Client: A phenylalanine on one of the target's loops sits within reach of several binder side chains. The target is an ApaG domain-containing protein from Akkermansia, possibly just one domain of it, and the binder is a 66-residue minibinder.

Target sequence: MVLPLLTSLEVRLTPRSLYLRNEKLERMIRDDGRIPMPYNVSIRNAGDGAVRIIGKKWTVRSHEDGTQVIEGDELFGSRPLLCQGQIFAFNGLQMLRLPARIQLTLLVRDEAGILYHTDPVSLKW

Starting binder: NPSAGILSAPYFDEDDDDDGDLDDERLLPVLKFMLAALEHGMGFADEESKETMMRRIRRLIKELKQ

Predicted starting complex, target first:
């Protein structure tokens, strides 16, 4: 039942800066109480064979809101196939009450149809 | 080129923020990025809160286009 770990798929989750200074936007954010926290995900296949990203698991922990898990069978509307050396990257956003931590784990499938997890990657604010 | 899936958003690349507040023209791309990110299932764990925020963003976008 436990999926093997695939370490040759290099996942990076890095914080980004988004310029949000505007009275209308700041009021909307303040009224909601969650802060937009932008990030970049970069996924590089350093392995020998192609892998397909077929699922994602975000674990979102907020001091104020507790822990929630967001799972899906796609990544940003896509199930990309990464050949050797290829990169799939995207910018995203979480709306969070701080302090908070996000963690990403991917579900991937190799050419033989074997399923793996990736190493979890995290950001905190 | 495997850059597919990258949202276009202004001011990500460590933009210098000494220019003051975004005007309406520059605010619009930021709102569109936020809406797109939420539409792809990111940003909230709670679907009701996400829908409420998306509705507010859509309303603000509509106001800026007037």
């Amino acid at each position: 039942m436990v999926l093997p770990l695939l370490t040759s798929l290099e996942v990076r989750l890095t914080p980004r800066s988004l310029y949000l200074r505007n009275e209308k936007l700041e009021r909307m954010i303040r009224d909601d109480g969650r802060i937009p926290m932008p990030y970049n995900v970069s996924i590089r296949n350093a392995g020998d064979g192609a892998v397909r990203i077929i699922g994602k698991k975000w674990t979102v922990r907020s001091h104020e809101d507790g822990t929630q898990v967001i799972e899906g069978d796609e990544l940003f509307g896509s199930r990309p196939l990464l050949c050797q050396g290829q990169i799939f990257a995207f910018n995203g956003l979480q709306m969070l009450r701080l302090p908070a931590r996000i963690q990403l784990t991917l579900l991937v499938r190799d050419e033989a149809g074997i399923l793996y997890h990736t190493d979890p990657v995290s950001l905190k604010w | 080129n495997p850059s597919a899936g990258i949202l276009s958003a202004p001011y990500f690349d460590e933009d210098d923020d000494d220019d003051g507040d975004l005007d309406d023209e520059r605010l619009l791309p930021v709102l569109k990025f936020m809406l797109a990110a939420l539409e792809h299932g990111m940003g909230f764990a709670d679907e009701e809160s996400k829908e409420t925020m998306m509705r507010r963003i859509r309303r603000l976008i509509k106001e800026l286009k007037q």

Consultant: That is target Phe76. Every structure and every change in binding we discuss is computed, and none is measured.

Client: The first candidate is M42Y/I57S. Binder Met42, in a loop, rests against target Tyr39 and Phe76, while Ile57 in the second helix meets target Met28.

Consultant: The pair is expected to reduce affinity, so the start remains the running best. No reliable bound arrangement emerges, leaving no contacts to explain it. Serine may give up hydrophobic packing, or the rigid tyrosine may fit poorly.

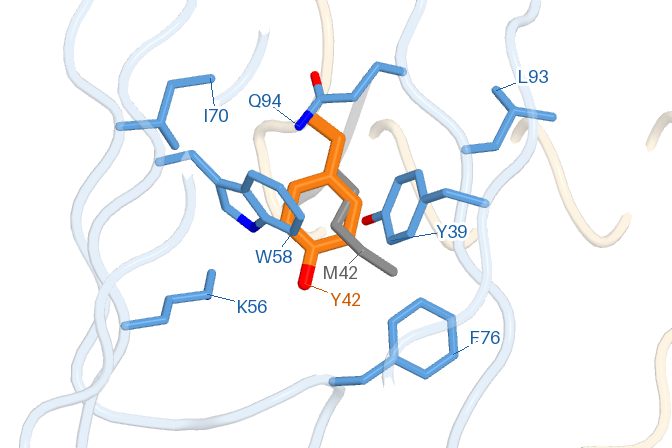
M42Y is shown with the old side chain gray, the new one orange, and target residues including Tyr39 and Phe76 blue. Dashes in these pictures mark polar contacts in a single prediction; a bond that most other predictions lack is treated as absent in the text.

Client: What about I6F/D18P, in the binder's long opening loop? Ile6 only grazes target Ala89 and Phe90, and Asp18 has no lasting partner.

Consultant: This is expected to enhance affinity and becomes the running best. Phe6 lies against target Phe76, and Pro18 against target Tyr19. Covering those aromatic rings plausibly outweighs a few contacts lost elsewhere, though neither substitution can take sole credit.

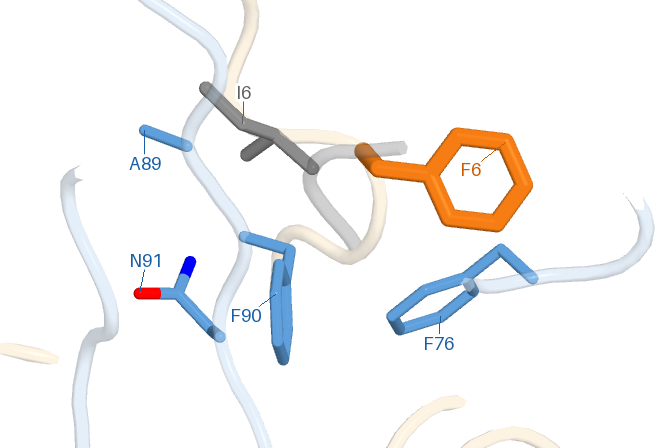
I6F appears beside target Phe76, Ala89, Phe90 and Asn91.

Client: D24S/M34F alters the first helix, where Asp24 brushes target Lys24 and Met34 nestles against target Leu25 and Leu93.

Consultant: Expect a large reduction in affinity. The binder cannot be placed with confidence, so the cause stays open.

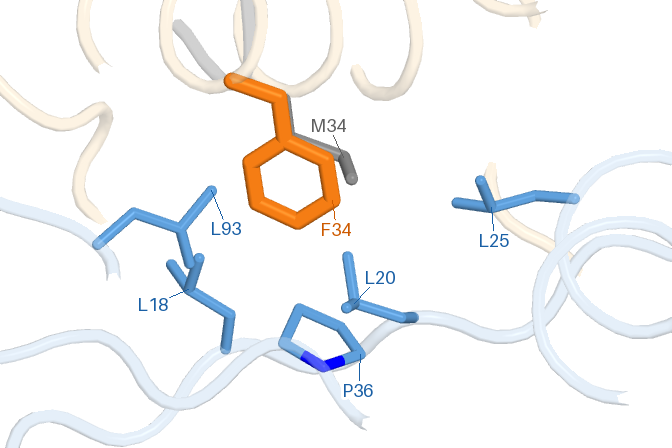
M34F is drawn among target Leu18, Leu20, Leu25, Pro36 and Leu93.

Client: And D21E/M34W? It replaces the same methionine, plus loop residue Asp21, which forms a salt bridge with target Arg21.

Consultant: It is expected to reduce affinity. Trp34 reaches further, adding target Leu18, Leu20 and Pro36, but Glu21 loses the salt bridge and neighbouring binder residues let go of target Tyr19. The extra packing may not repay the disturbed loop.

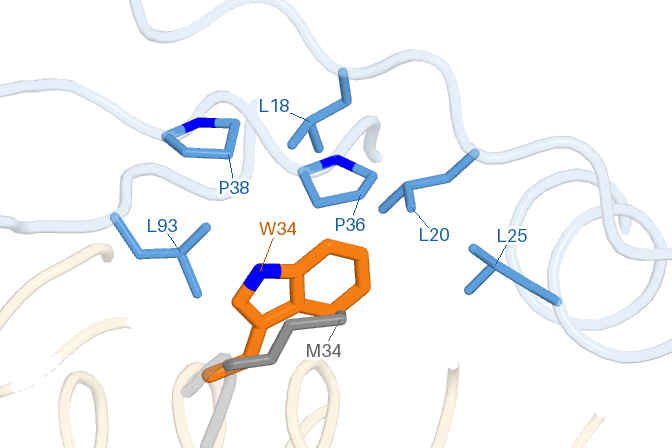
M34W is shown with target Leu18, Leu20, Leu25, Pro36 and Leu93.

Client: G20E/F44Y changes two loops. The Gly20 backbone hydrogen-bonds to target Tyr19, and Phe44 leans on target Arg34 and Met95.

Consultant: Predicted affinity is about unchanged, and the running best stays. Glu20 keeps the backbone bond, and Tyr44 adds hydrogen bonds to target Asp32 and Gln68. Lost packing around target Tyr19 and Arg21 may offset them.

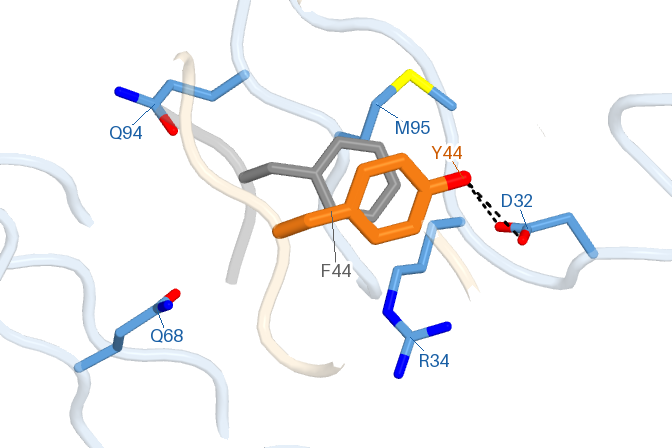
F44Y sits near target Asp32, Arg34, Gln68 and Met95.

Client: What does Y11F do alone? Tyr11, in the opening loop, touches target Tyr19 and pairs with its backbone.

Consultant: Removing the hydroxyl is expected to enhance affinity, and the substitution is carried forward. Phe11 settles among target Arg16, Leu18, Pro38 and Asn91, where binder Phe12 sits in the starting design, and Phe12 moves to target Ser17. The loop apparently shifts by one residue, perhaps because this pocket prefers a ring with no polar group to bury.

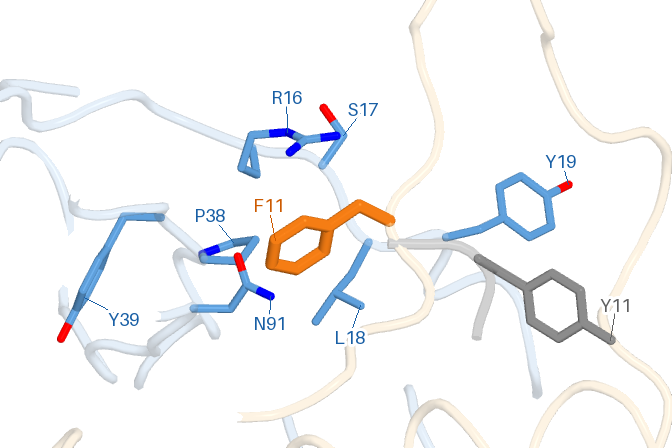
Y11F is pictured with target Arg16, Leu18, Tyr19, Pro38 and Asn91.

Client: Next is V30L. Val30, in the first helix, lightly touches target Tyr19, Leu20 and Leu25.

Consultant: That one extra carbon is expected to reduce affinity sharply. Leu30 reaches target Leu18, but binder Pro10 and Phe33 lose that same residue, and binder Arg56 loses its salt bridge to target Asp31. The longer side chain probably crowds its neighbours.

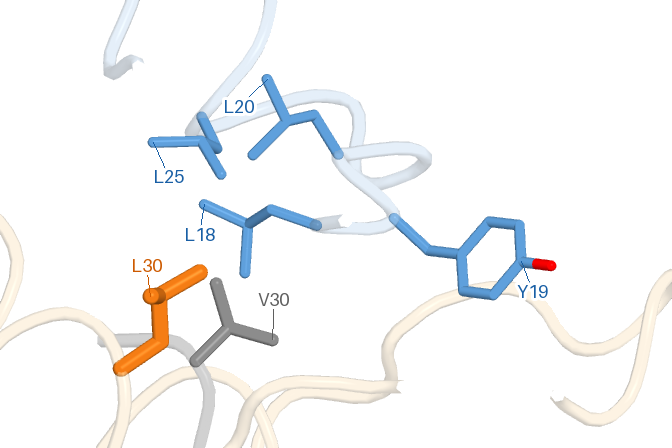
V30L faces target Leu18, Tyr19, Leu20 and Leu25.

Client: How about N1S/A4R, at the binder's N-terminus? Asn1 skims target Ile87, and Ala4 skims target Phe88 and Ala89.

Consultant: Together they are expected to enhance affinity, and both are kept. Ser1 has no stable contact, while Arg4 lies along target Phe88 and hydrogen-bonds to the backbone of target Leu81. Arginine's long stem and polar tip may suit that spot, but its effect isn't isolated.

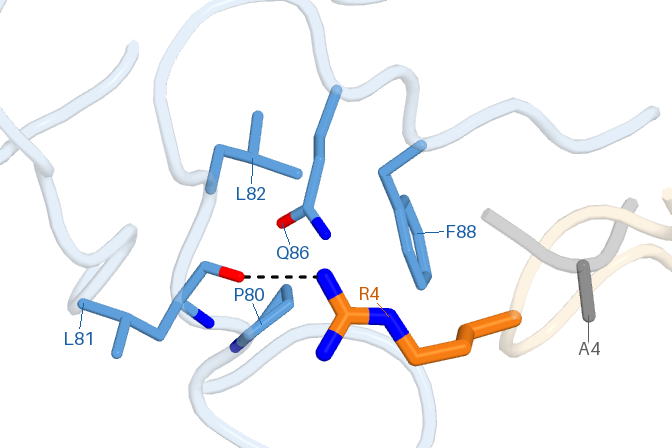
A4R appears with target Pro80, Leu81 and Phe88.

Client: Then L22I/M42E, both in loops. Leu22 touches target Tyr19, with backbone bonds to target Arg21 and Asn22. Met42 now contacts target Phe76, Phe90 and Gly92.

Consultant: A steep reduction in affinity is expected, although Ile22 keeps the backbone bonds and Glu42 gains a salt bridge to target Lys56 and a hydrogen bond to target Trp58. Position 22 no longer covers target Tyr19, and binder Arg4, Leu7 and Pro10 lose contacts, which may matter more.

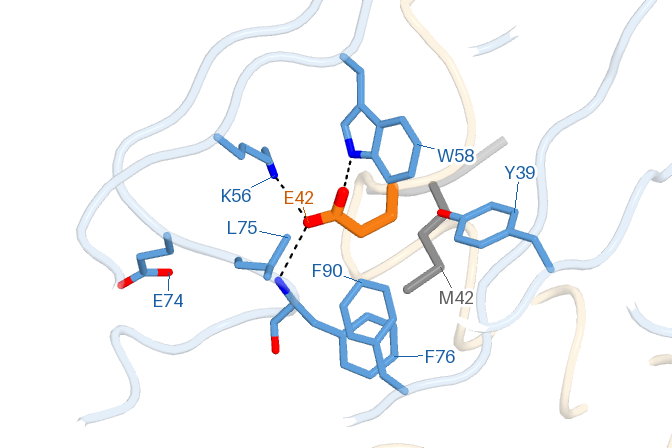
M42E is drawn with target Tyr39, Lys56, Trp58 and Phe76.

Client: F11Y restores the hydroxyl on the ring lying among target Arg16, Leu18, Pro38 and Asn91. What follows?

Consultant: The reversal is expected to reduce affinity, so Phe11 stays. Tyr11 returns to target Tyr19, and binder Phe12 loses its backbone pairing with target Ser17. This supports the idea that the hydroxyl controls how the loop lines up.

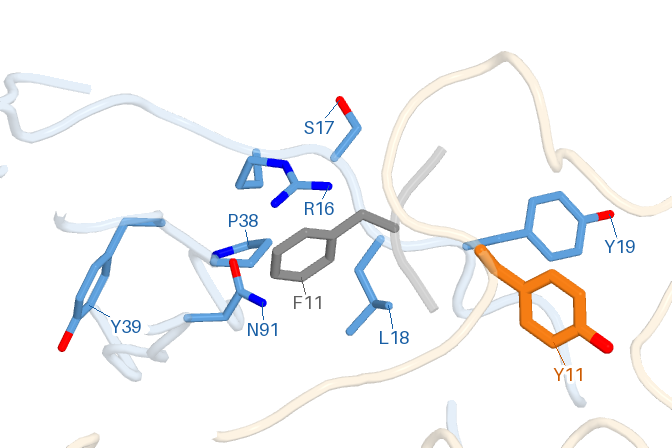
F11Y is shown beside target Arg16, Ser17, Tyr19 and Asn91.

Client: Consider G5N/F12V in the opening loop. Gly5 hardly reaches target Ala89, while Phe12 spreads over target Ser17, Leu18 and Tyr19.

Consultant: This candidate is expected to enhance affinity and takes over as the running best. Asn5 meets target Ala89 and hydrogen-bonds to target Asn40 and the Phe90 backbone. Val12 retains the backbone pairing with target Ser17, though binder Arg4 loses its bond to target Leu81. Asparagine may pin the loop, while valine suits an extended backbone.

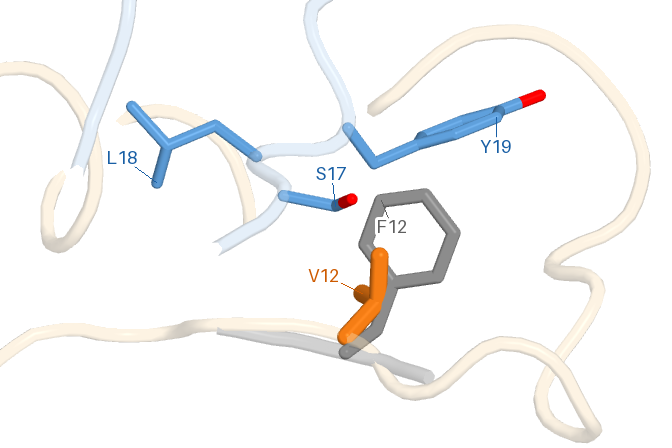
F12V lies alongside target Ser17, Leu18 and Tyr19.

Client: What of L7V/S49I? Loop residue Leu7 touches target Phe76 and Asn91, and Ser49 in the second helix hydrogen-bonds to target Arg34.

Consultant: They are expected to reduce affinity greatly. Val7 keeps target Phe76 and a backbone bond to target Asn91, but no longer packs against the latter. Ile49 has no hydroxyl to offer target Arg34. Either loss could contribute.

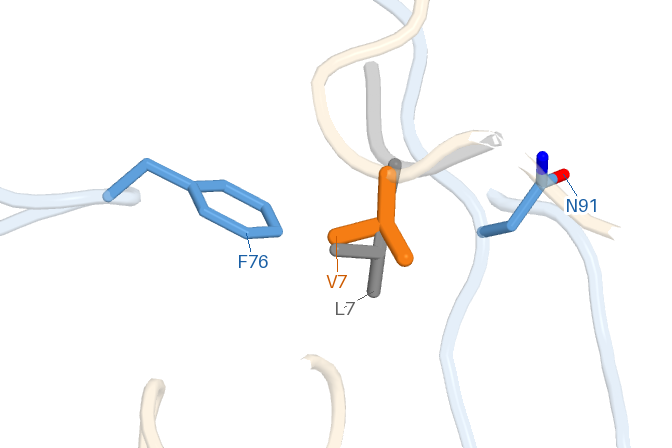
L7V is pictured with target Phe76 and Asn91.

Client: L7T/F11W changes that leucine again, along with the ring beside target Leu18 and Pro38.

Consultant: Here too, predicted affinity is much reduced. Thr7 adds a hydrogen bond to the backbone of target Asn91, and Trp11 extends to target Tyr39. However, binder Asn5 and Phe6 lose bonds to the target's backbone, suggesting that the loop is pulled out of alignment.

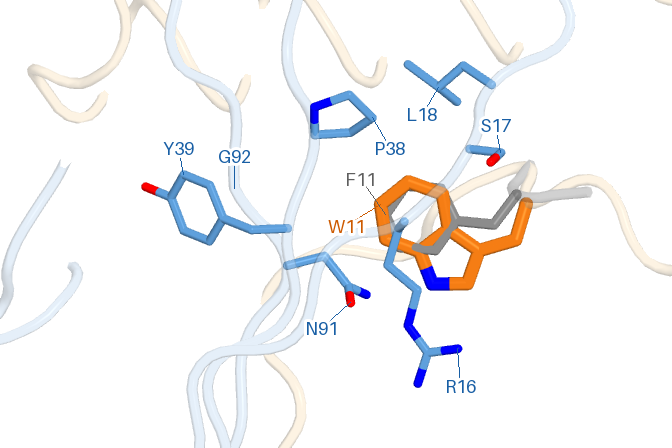
F11W appears among target Arg16, Leu18, Pro38, Tyr39 and Asn91.

Client: And R4A/M42E? Arg4 now pairs with target Ala89 through its backbone, and Met42 still meets target Phe76, Phe90 and Gly92.

Consultant: Affinity is expected to hold roughly level, and neither is adopted. Ala4 keeps the pairing, and Glu42 again bridges to target Lys56. Glutamate thus seems tolerable, which casts suspicion on L22I in the earlier pair, although the backgrounds differ.

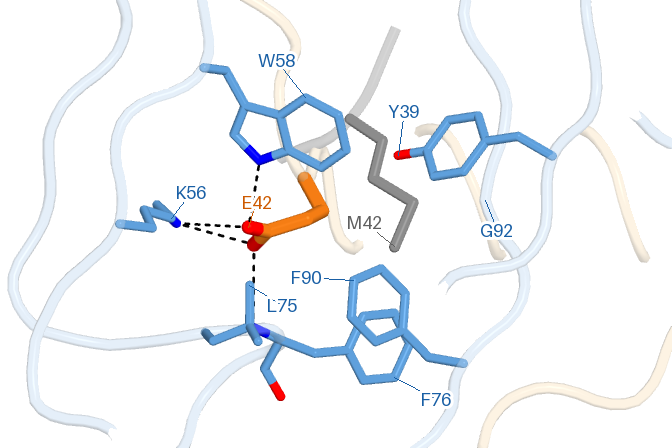
M42E is shown near target Lys56, Trp58, Phe76 and Phe90.

Client: S1L replaces the binder's first residue, which has no regular contact.

Consultant: No appreciable change in affinity is predicted, so Ser1 remains. Leu1 finds target Gln86, but a contact at a presumably mobile chain end may be worth little.

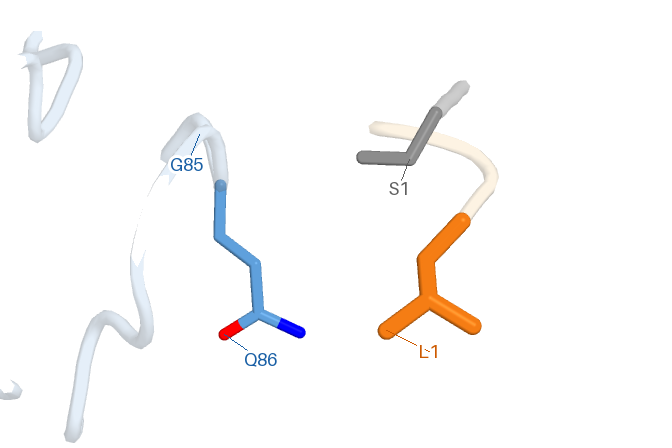
S1L sits by target Gly85 and Gln86.

Client: A9Y/G43S involves two small loop residues. Ala9 touches target Asn91, and Gly43 pairs with the backbone of target Leu93 and Met95.

Consultant: This is expected to reduce affinity substantially. Tyr9 gains contacts with target Arg16, Ser17 and Leu18, but binder Phe11 loses target Arg16. Ser43 touches target Gln94 and gives up the backbone pairing, which may need glycine's flexibility.

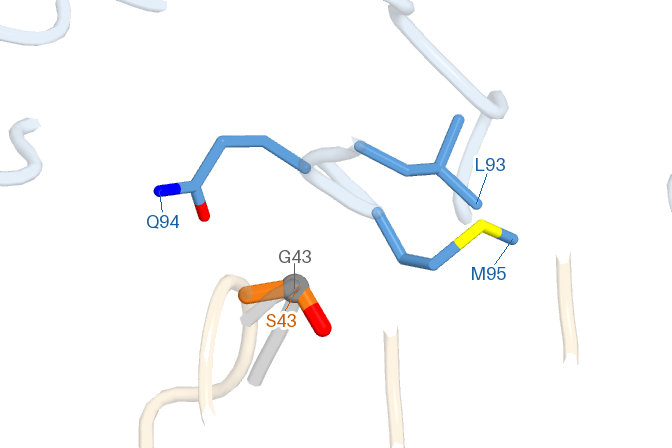
G43S is drawn against target Leu93, Gln94 and Met95.

Client: F6Y/A9P changes that alanine differently. Binder Phe6 currently contacts target Phe76, Phe88 and Phe90, with backbone bonds to target Ala89 and Asn91.

Consultant: The expected result is a large reduction in affinity. Tyr6 keeps the aromatic contacts but loses the bond to target Ala89. Pro9 reaches target Leu18 as binder Pro10 leaves it. A hydroxyl among nonpolar rings or a stiffened backbone could be responsible.

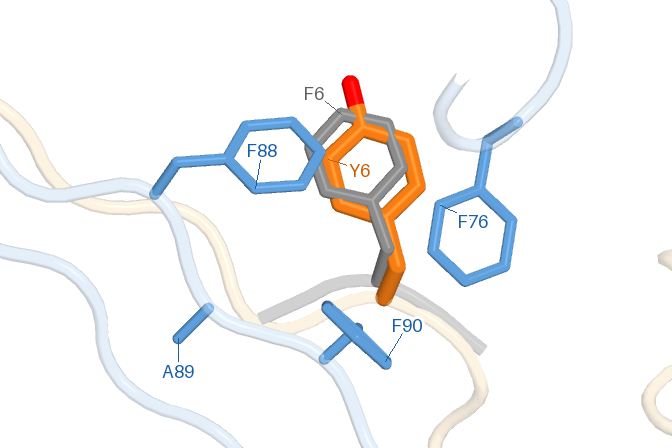
F6Y appears with target Phe76, Phe88, Ala89 and Phe90.

Client: How does N5G/V12L fare? Asn5 hydrogen-bonds to target Asn40 and Phe90, and Val12 pairs with target Ser17.

Consultant: It is expected to reduce affinity markedly. Gly5 makes only glancing contact, while Leu12 adds target Leu18 and Tyr19. Losing asparagine's hydrogen bonds is a plausible cause, but positions 5 and 12 again change together.

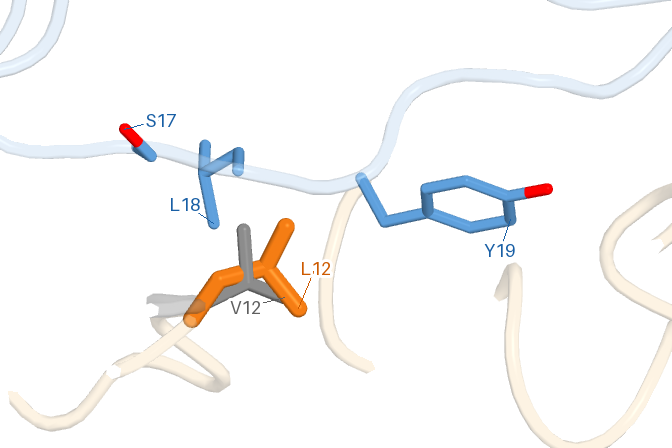
V12L is pictured beside target Ser17, Leu18 and Tyr19.

Client: What about P18D/D21E in the opening loop? Pro18 rests on target Tyr19 and bonds to it through the backbone, and Asp21 bridges to target Arg21.

Consultant: Predicted affinity stays about the same, and the running best stands. Asp18 still touches target Tyr19. Glu21 trades the salt bridge for target Asn22 and the backbone of target Glu23, close to a like charge. A new backbone bond from binder Asp19 to target Arg21 may help compensate.

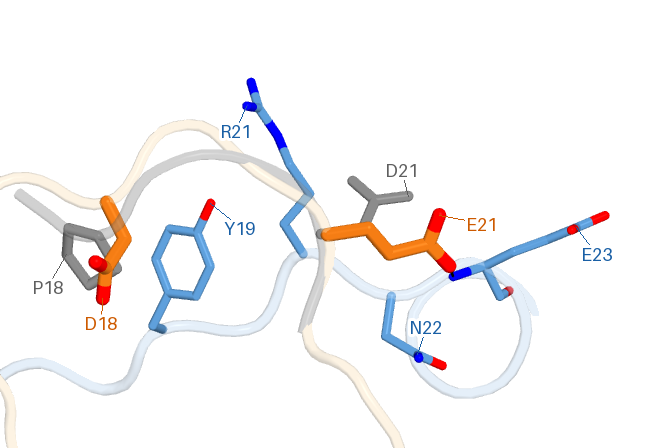
P18D/D21E is shown with target Tyr19, Arg21, Asn22 and Glu23.

Client: Which design is best overall?

Consultant: The one carrying N1S/A4R/G5N/I6F/Y11F/F12V/D18P. That set is expected to enhance affinity greatly over the start, and the interface is modelled with confidence.

Final binder: SPSRNFLSAPFVDEDDDPDGDLDDERLLPVLKFMLAALEHGMGFADEESKETMMRRIRRLIKELKQ

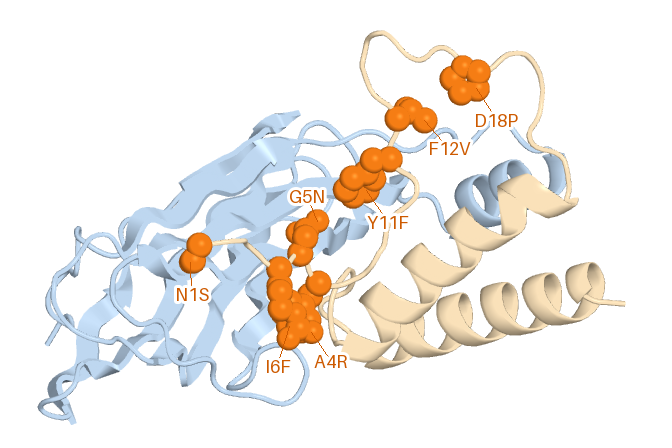
The whole final complex has the target pale blue, the binder pale orange, and side chains that differ from the start as orange spheres.

Client: So what does this target want from a binder?

Consultant: The predictions favor an opening loop that pairs with the target's backbone and presents plain aromatic rings: Phe6 against target Phe76, Phe88 and Phe90, and Phe11 among target Arg16, Leu18, Pro38 and Asn91. The case for Phe11 is clearest, since it is exchanged alone in both directions. Polar Asn5 and compact Val12 are favored as a pair.

They also favor keeping binder Leu7 on target Phe76, Leu22 on target Tyr19, Met34 on target Leu25 and Leu93, Gly43 for backbone pairing, and the Ser49 hydroxyl for target Arg34, although that evidence comes from paired substitutions. Binder positions 1, 20 and 44 look more forgiving.

The changes to avoid, by these predictions, are tyrosine at binder position 11, leucine at 30, and added bulk that wins a local contact while displacing neighbours or breaking backbone hydrogen bonds.